The target is the N-terminal domain-containing thiol:disulfide interchange protein DsbD from Gammaproteobacteria. The site under study combines a largely hydrophobic helical stretch near its N-terminus with loops rich in aromatic residues and proline.

Target sequence: MQHSSSSVIRTRRQALLAGCFLALMLPAGLDAQPGSSLFGGSRFLPVDQAFSYYTSLDSDSQISIHWTIAPGYYLYADKFSVSVSSPESESGELAFELPAGVAHNDEYFGDVTVFYDSLRISLQLPQTLTDSTEDIVLQLDYQGCAEAGLCYPPESREIPIYR

Starting design, a helical minibinder of 78 residues: DEEERMLIMERFAFLLNQKKILDKLIKEGFTKEEAEEFLKGLVEGFLKFMKPLMEKYKKKYPKEHDFYEERYKNKLNQ

Computed backbone of the complex, before any changes:
């Protein structure tokens, strides 16, 4: 079969598209990243720089997790989980309270509640852990995104508490 | 390796934010049909280009891969 005049018109448009396509599909070195302008930025922070935290032992029975969230990043309210992983006799989820969040919509989870800038999570230790001098290891789960459109995978961190 | 992990995450961001790309193409003067055809070809080529890195990523970070793949499959079924 032979091409017609409509093929010529589509070829000119497809040549423009193919040029953009090739620029996006060519293996670029680390110093060139095609397609990044489509998301508002070519550089995303490492996850530990986007979402950093420290813990404090506020009392015998209370631990705080203090979050710093980089500008242009957010944490999901509903993706936080804290549990005791050691000692195993005390393993299990811990209750905590979150402040009010902000409504947001993204392409990963749709309508969500998120936090920006800073966040303090307060944990109440059960009495059995408060009565013990044994070291505690907590497991902290969280998840966040860049507003530019990159969402990090769910994160899990161990937090040793020495007393 | 962290740079390779970030490249894979950016690839999934591209796949999951296709509506933004489509809207941008239409703003640049493409018809909806032209923009959809271009985007389909772009996605197919991008997936083929990234296949070896995707396989390496799946082996090293299977839970992360499953998170992204589940999100992408859900968008395909909408």
């Amino acid at each position: 079969m032979q091409h017609s005049s409509s093929s010529v018109i589509r070829t000119r448009r497809q040549a423009l598209l193919a040029g953009c396509f090739l620029a996006l599909m060519l293996p670029a070195g680390l110093d060139a990243q095609p397609g990044s302008s489509l998301f508002g930025g070519s550089r995303f922070l490492p996850v530990d720089q986007a979402f950093s935290y420290y813990t404090s032992l506020d009392s015998d029975s209370q631990i705080s997790i203090h979050w710093t969230i980089a500008p242009g990043y957010y944490l999901y309210a509903d993706k936080f989980s804290v549990s005791v992983s050691s000692p195993e006799s005390e393993s299990g989820e811990l209750a905590f309270e979150l402040p009010a969040g902000v409504a947001h919509n993204d392409e990963y989870f749709g309508d969500v509640t998120v936090f920006y800038d800073s966040l303090r999570i307060s944990l109440q230790l059960p009495q059995t852990l408060t009565d013990s001098t044994e070291d505690i290891v907590l497991q902290l789960d969280y998840q966040g995104c860049a507003e530019a459109g990159l969402c990090y995978p769910p994160e899990s961190r161990e937090i040793p508490i020495y007393r | 390796d962290e740079e390779e992990r970030m490249l894979i995450m950016e690839r999934f961001a591209f796949l999951l934010n296709q509506k933004k790309i489509l809207d941008k193409l239409i703003k640049e003067g493409f018809t909806k049909e032209e923009a959809e055809e271009f985007l389909k070809g772009l996605v197919e080529g991008f997936l083929k280009f990234m296949k070896p890195l995707m396989e390496k990523y799946k082996k090293k970070y299977p839970k992360e891969h499953d998170f992204y793949e589940e999100r992408y499959k859900n968008k395909l079924n909408q």

All structures here are computed, and each change in binding is a prediction, not a measurement. Every variant is made from the running best and compared with it.

## Variant 1

Q: What does K24Q/R71E do in binder helices 2 and 4?

A: It is strongly disfavored by the calculation. Binder Lys24 lay against target Leu38, and binder Arg71 against target Tyr108 and Phe109, but the variant cannot be placed reliably. A short, charged glutamate may cover aromatic rings poorly, though either mutation could be responsible.

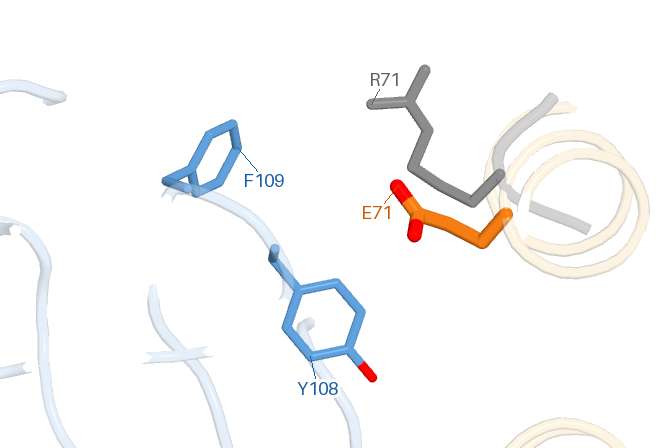
R71E beside target Tyr108 and Phe109, with the old side chain gray, the new one orange and target residues blue. In every panel, a dashed line is a polar contact in that particular model; only those that persist from model to model count as bonds in the text.

## Variant 2

Q: How does F49I/E64I/F67I, in binder helices 3 and 4, fare?

A: The predicted effect is strongly negative, and the pose becomes uncertain. Binder Phe49 only grazed target Met25, while binder Glu64 rested on target Pro153. Binder Phe67 spanned target Tyr108, Phe109, Gln143, Pro153 and Pro154. Rings stack well against proline, so losing this one is a plausible cause.

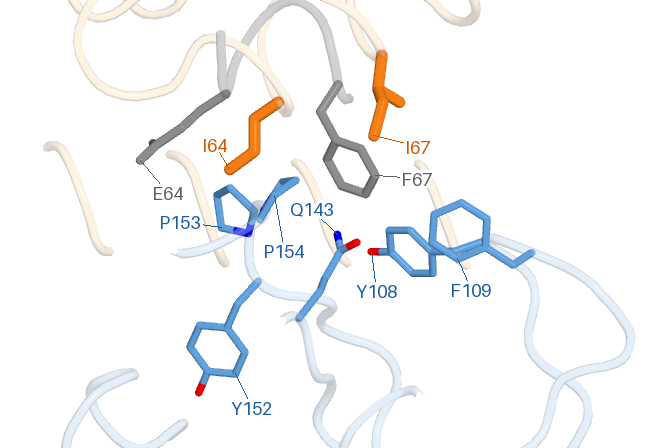
F67I and E64I laid onto the earlier pose, near target Tyr108, Phe109, Pro153 and Pro154.

## Variant 3

Q: What follows from G45L/F46N/R71M, in the same two helices?

A: The calculation favors it, and it becomes the running best. Binder Met71 covers target Tyr108 and Phe109 as arginine did, suggesting that a positive charge is unnecessary there. Binder positions 45 and 46 make no lasting contact before or after. The pose moves, and binder Glu10 gains a hydrogen bond to target Ser42. No single mutation can be credited.

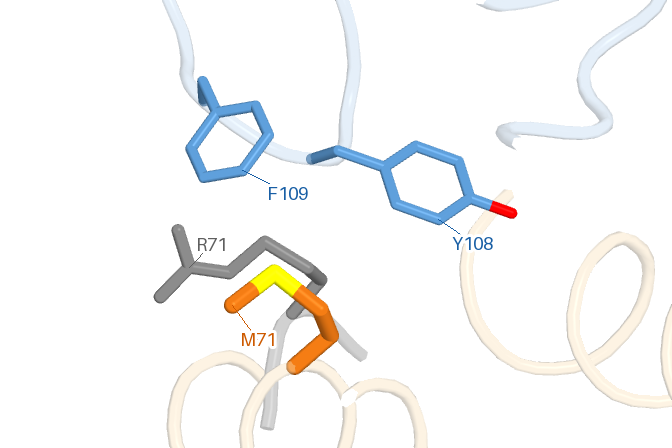
R71M beside target Tyr108 and Phe109.

## Variant 4

Q: What about R11F/N17E, in binder helix 1 and the following loop?

A: This pair is heavily disfavored. Binder Asn17 touched target Glu107 and hydrogen-bonded to the backbone of target Gly149, whereas glutamate merely brushes target Ala148 and Gly149. It lacks asparagine's side-chain donor and may be repelled by Glu107. Binder position 11 stays clear of the target with either residue.

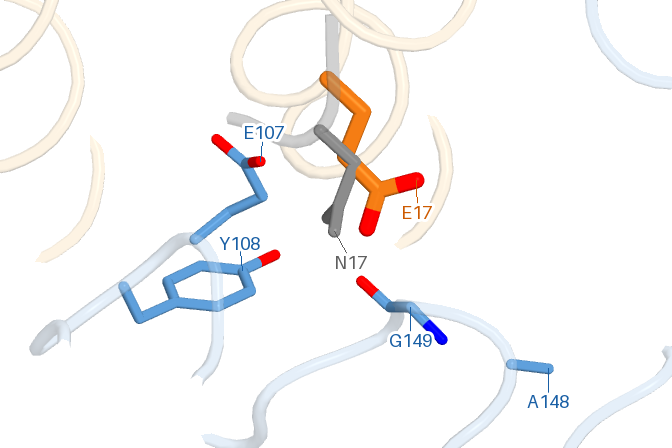
N17E near target Glu107, Ala148 and Gly149.

## Variant 5

Q: How does A13L/F30L, in binder helix 1 and the loop before helix 3, compare?

A: The predicted effect is large and negative, with no dependable pose. Binder Ala13 sat against target Leu150, and binder Phe30 against target Leu16. Leucine may be too bulky at position 13, but the pair does not separate that from the loss of the ring at 30.

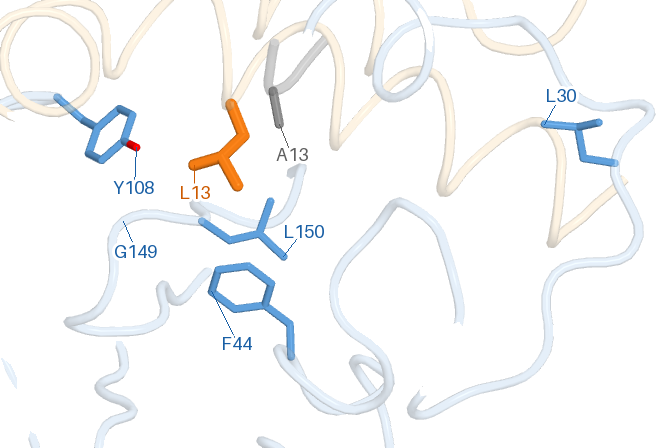
A13L near target Phe44, Tyr108 and Leu150.

## Variant 6

Q: What does E10G do by itself in binder helix 1?

A: The calculation strongly disfavors it. Binder Glu10 hydrogen-bonded to target Ser42 and the backbone of target Arg43, and leaned on target Phe44. Glycine makes neither bond and only skims target Pro34 and Phe44. The cost probably reflects this lost anchoring, and perhaps glycine's tendency to loosen helices.

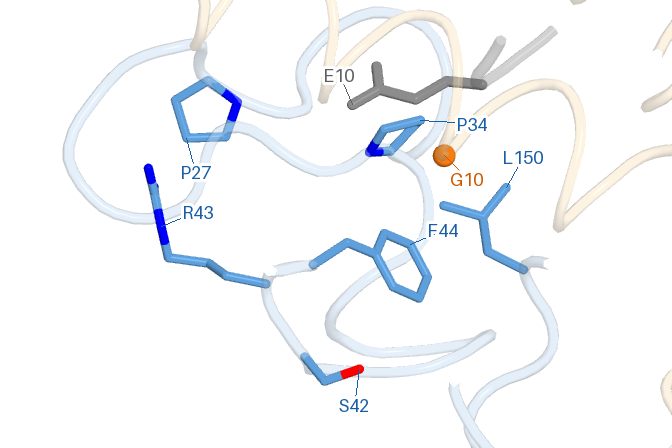
E10G near target Ser42, Arg43 and Phe44.

## Variant 7

Q: How does E64A/Y68F, in binder helix 4, turn out?

A: The predicted effect is sharply negative, and no trustworthy placement emerges. Binder Glu64 and Tyr68 both touched target Pro153, and Tyr68 also hydrogen-bonded to the backbone of target Cys151. Phenylalanine lacks the hydroxyl that presumably made this bond, although the shortened side chain at 64 may share the blame.

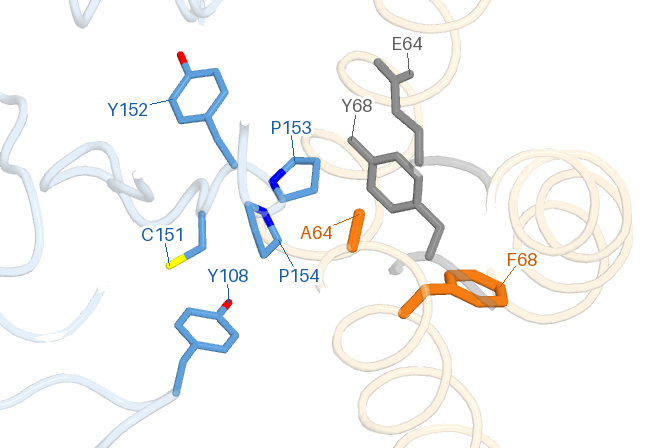
Y68F and E64A near target Cys151 and Pro153.

## Variant 8

Q: What is the effect of K24E/F67W/M71F, in binder helices 2 and 4?

A: It is disfavored by a wide margin. Binder Trp67 keeps target Pro153 and Pro154 but loses target Tyr108, which phenylalanine reached. Binder Phe71 meets target Tyr108 and Phe109 as methionine did, and binder position 24 is out of contact either way. The larger rings may force the observed shift in the model, which brings binder Glu64 near the like-charged target Glu155.

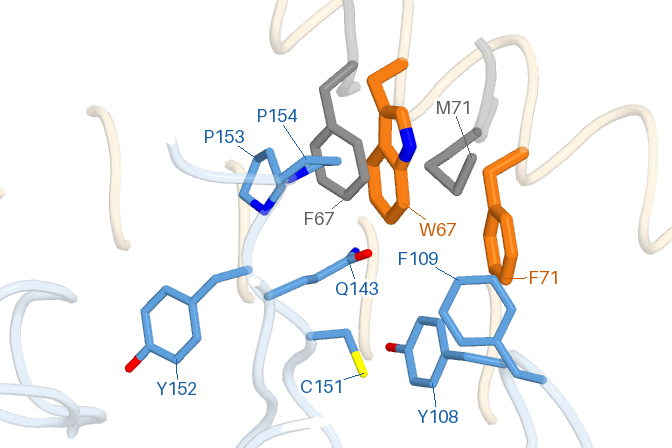
F67W and M71F near target Tyr108, Phe109, Pro153 and Pro154.

## Variant 9

Q: What happens with L16F/K20Q/E34F, running from the binder's first loop to helix 3?

A: The predicted effect is negative. Binder Phe34 finds target Leu17, where glutamate had no stable partner, and binder Phe16 retains leucine's contact with target Tyr108. However, binder Gln20 loses lysine's hydrogen bond to the backbone of target Glu147, and binder Phe67 slips off target Tyr108. The new hydrophobic contact apparently does not compensate.

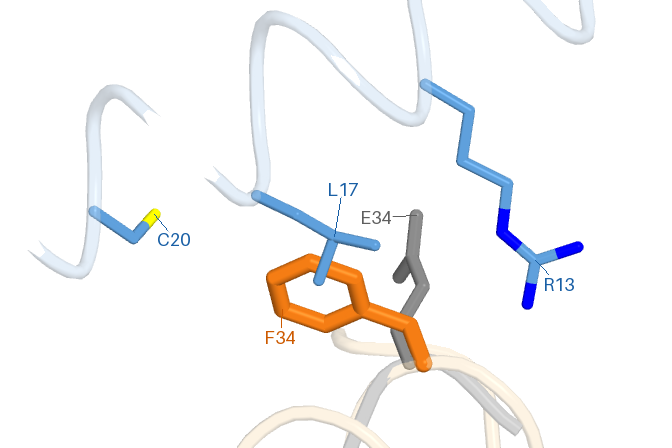
E34F near target Arg13, Leu17 and Cys20, with the old binder laid onto the new pose.

## Variant 10

Q: How does E10Y/K19R, in binder helices 1 and 2, perform?

A: The calculation disfavors it. Binder Tyr10 hydrogen-bonds to target Gln33 and lies against target Pro34, Phe44 and Leu150, but gives up glutamate's bonds to target Ser42 and Arg43. Binder Arg19 loses lysine's faint touch on target Glu107. Together with E10G, this suggests that glutamate suits position 10 in a way that extra packing does not replace.

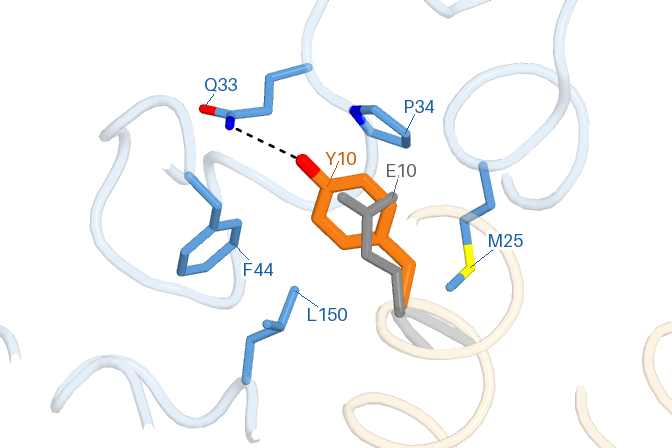
E10Y near target Gln33, Pro34, Phe44 and Leu150, with the old binder laid onto the new pose.

## Variant 11

Q: What does M6Q do by itself in binder helix 1?

A: The predicted effect is positive, and Gln6 joins the running best. Binder Met6 rested against target Phe44, whereas glutamine hydrogen-bonds to that residue's backbone. An amide seems well suited to this loop's available backbone groups. As the pose adjusts, binder Met9 takes over the packing against Phe44, though binder Glu10 loses its bond to target Ser42.

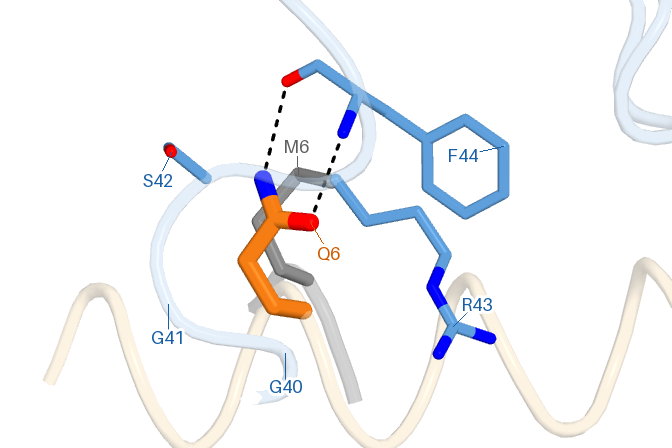
M6Q near target Ser42, Arg43 and Phe44, with the old binder laid onto the new pose.

## Variant 12

Q: What comes of A13S/E36K, in binder helices 1 and 3?

A: The pair is favored, and both mutations are carried forward. Binder Ala13 sat against target Leu150, while serine only lightly touches target Leu150 and Tyr108. Binder position 36 has no regular partner in either form. Those contacts do not explain the gain, which may come from repositioning: binder Glu2 now meets target Pro46, binder Met9 target Tyr152, and binder Phe14 target Met25.

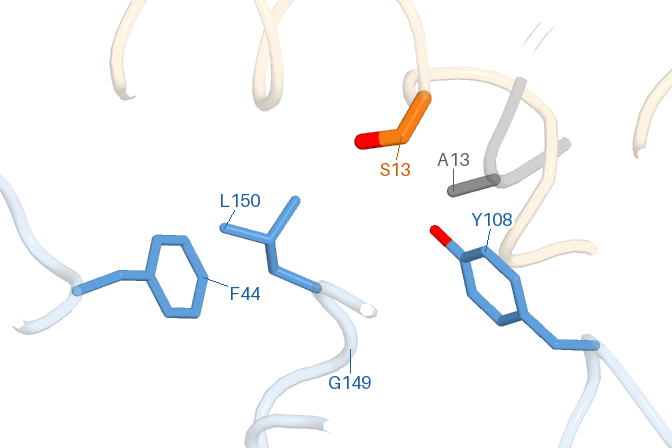
A13S near target Tyr108 and Leu150.

## Variant 13

Q: How does F30L/K48E/M50Q, in binder helix 3 and the preceding loop, fare?

A: The calculation disfavors it strongly. Binder Phe30 lay against target Leu17, which leucine no longer holds. Binder positions 48 and 50 stay off the target throughout. The pose shifts, parting binder Glu2 from target Pro46 and binder Phe14 from target Met25. The mutations might also disturb the binder's own packing.

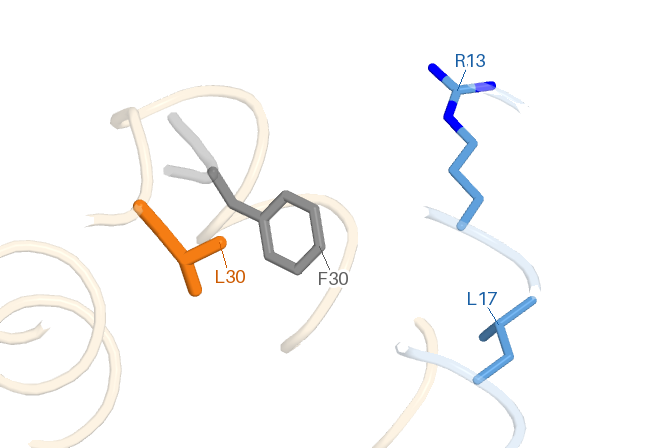
F30L near target Arg13 and Leu17.

## Variant 14

Q: And F30L on its own?

A: The predicted effect is strongly negative. Binder Leu30 keeps phenylalanine's contact with target Leu17 and adds target Arg13, while binder Glu34 gains a salt bridge to target Arg10. The contacts therefore do not account for the loss, although this mutation alone causes it in this background.

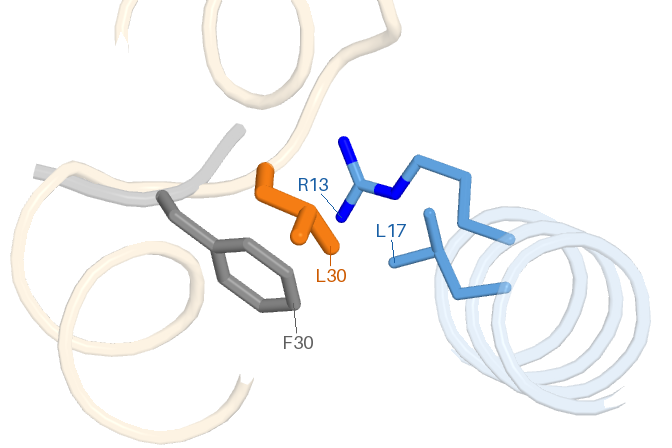
F30L near target Arg13 and Leu17, with the old binder laid onto the new pose.

## Variant 15

Q: What happens when the mutations are F14L/F30L/K48E?

A: This combination is favored and becomes the running best. Binder Leu14 and Leu30 keep the contacts their phenylalanines made with target Met25 and Leu17, respectively. Binder position 48 remains out of contact, and binder Glu10 settles against target Ser42. Little in the contacts explains the reversal. F30L evidently depends on its partners, and F14L is never tested apart from the others.

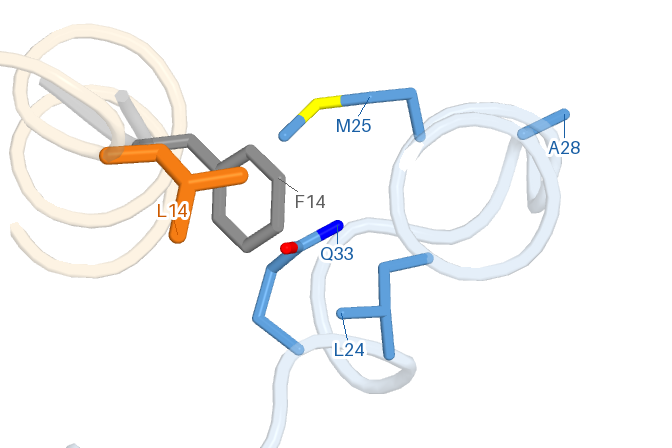
F14L near target Leu24 and Met25.

## Variant 16

Q: What does I21Y/E34K/K63F do across binder helices 2, 3 and 4?

A: The predicted effect is severely negative, leaving the pose unresolved. Binder Ile21 lay against target Phe21, and binder Glu34 formed a salt bridge with target Arg10. Binder Lys63 touched target Pro153 and paired with target Glu155, despite the nearby target Arg157. Neither replacement can keep its salt bridge, and Lys34 may repel Arg10. Crowding by tyrosine could also contribute.

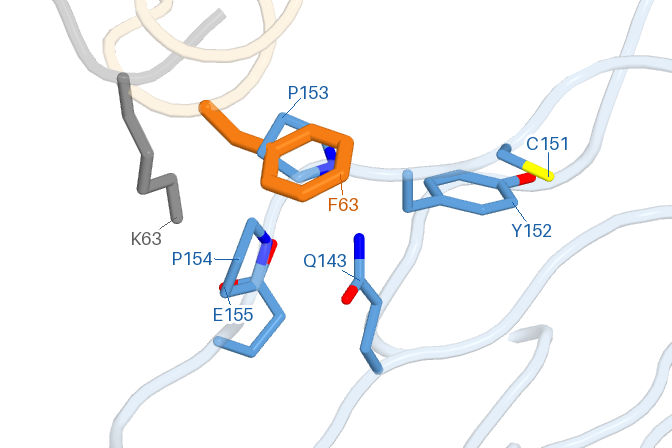
K63F laid onto the earlier pose, near target Pro153 and Glu155.

## Variant 17

Q: How does Q6L/Q18N/K19D, in binder helices 1 and 2, compare?

A: It is heavily disfavored by the calculation. Binder Leu6 touches target Ser42, Leu45 and Pro46 but loses glutamine's hydrogen bonds to the backbone of target Phe44 and Leu45. Binder positions 18 and 19 keep their backbone bonds to target Glu107, but Asp19 places a negative charge beside it. Both the lost bonds and the repulsion are plausible costs.

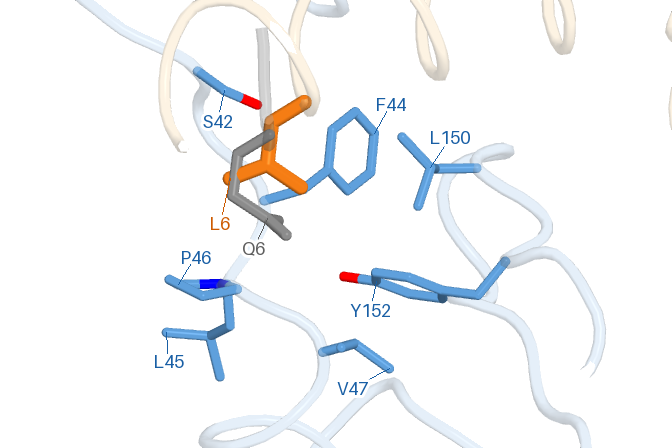
Q6L near target Ser42, Phe44, Leu45 and Pro46.

## What the predictions favor

The overall best is variant 15, which carries M6Q/A13S/F14L/F30L/E36K/G45L/F46N/K48E/R71M. Its interface is modelled with confidence, and it is strongly favored over the start in predicted binding.

Its sequence: DEEERQLIMERFSLLLNQKKILDKLIKEGLTKEEAKEFLKGLVELNLEFMKPLMEKYKKKYPKEHDFYEEMYKNKLNQ

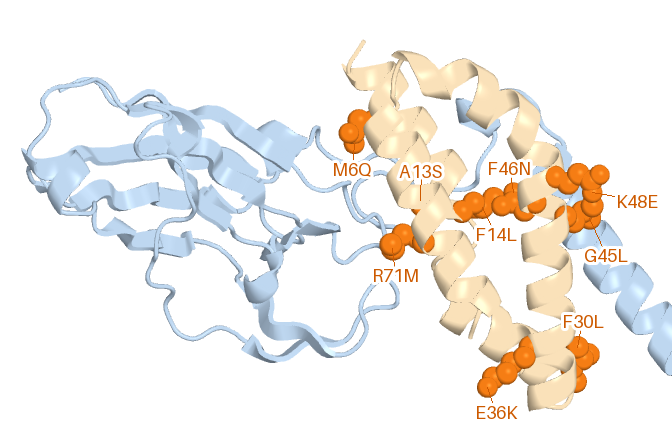
The final complex, with the target pale blue, the binder pale orange and side chains that differ from the start as orange spheres.

Along the target loop from Ser42 to Pro46, the predictions favor hydrogen-bonding side chains: glutamine at binder position 6 and glutamate at 10. Single mutations support both choices.

Around target Tyr108, Phe109 and Gly149 to Pro154, they favor binder Phe67 and Met71 for packing, Asn17 and Tyr68 for bonds to the target backbone, and a small residue at 13. This evidence comes from combined mutations and is less certain.

The target's hydrophobic stretch from Leu17 to Met25 is covered mainly by nonpolar binder residues, including Leu14, Ile21, Leu30, Phe38, Leu42 and Leu45. Leu30 is favored only alongside F14L/K48E. At the edges, binder Glu34, Lys63 and Lys75 complement target Arg10, Glu155 and Glu107, respectively.

The predictions argue against acidic residues near target Glu107, Tyr108 and Phe109, against isoleucine or tryptophan at binder position 67, and against trading hydrogen bonds or salt bridges for hydrophobic bulk.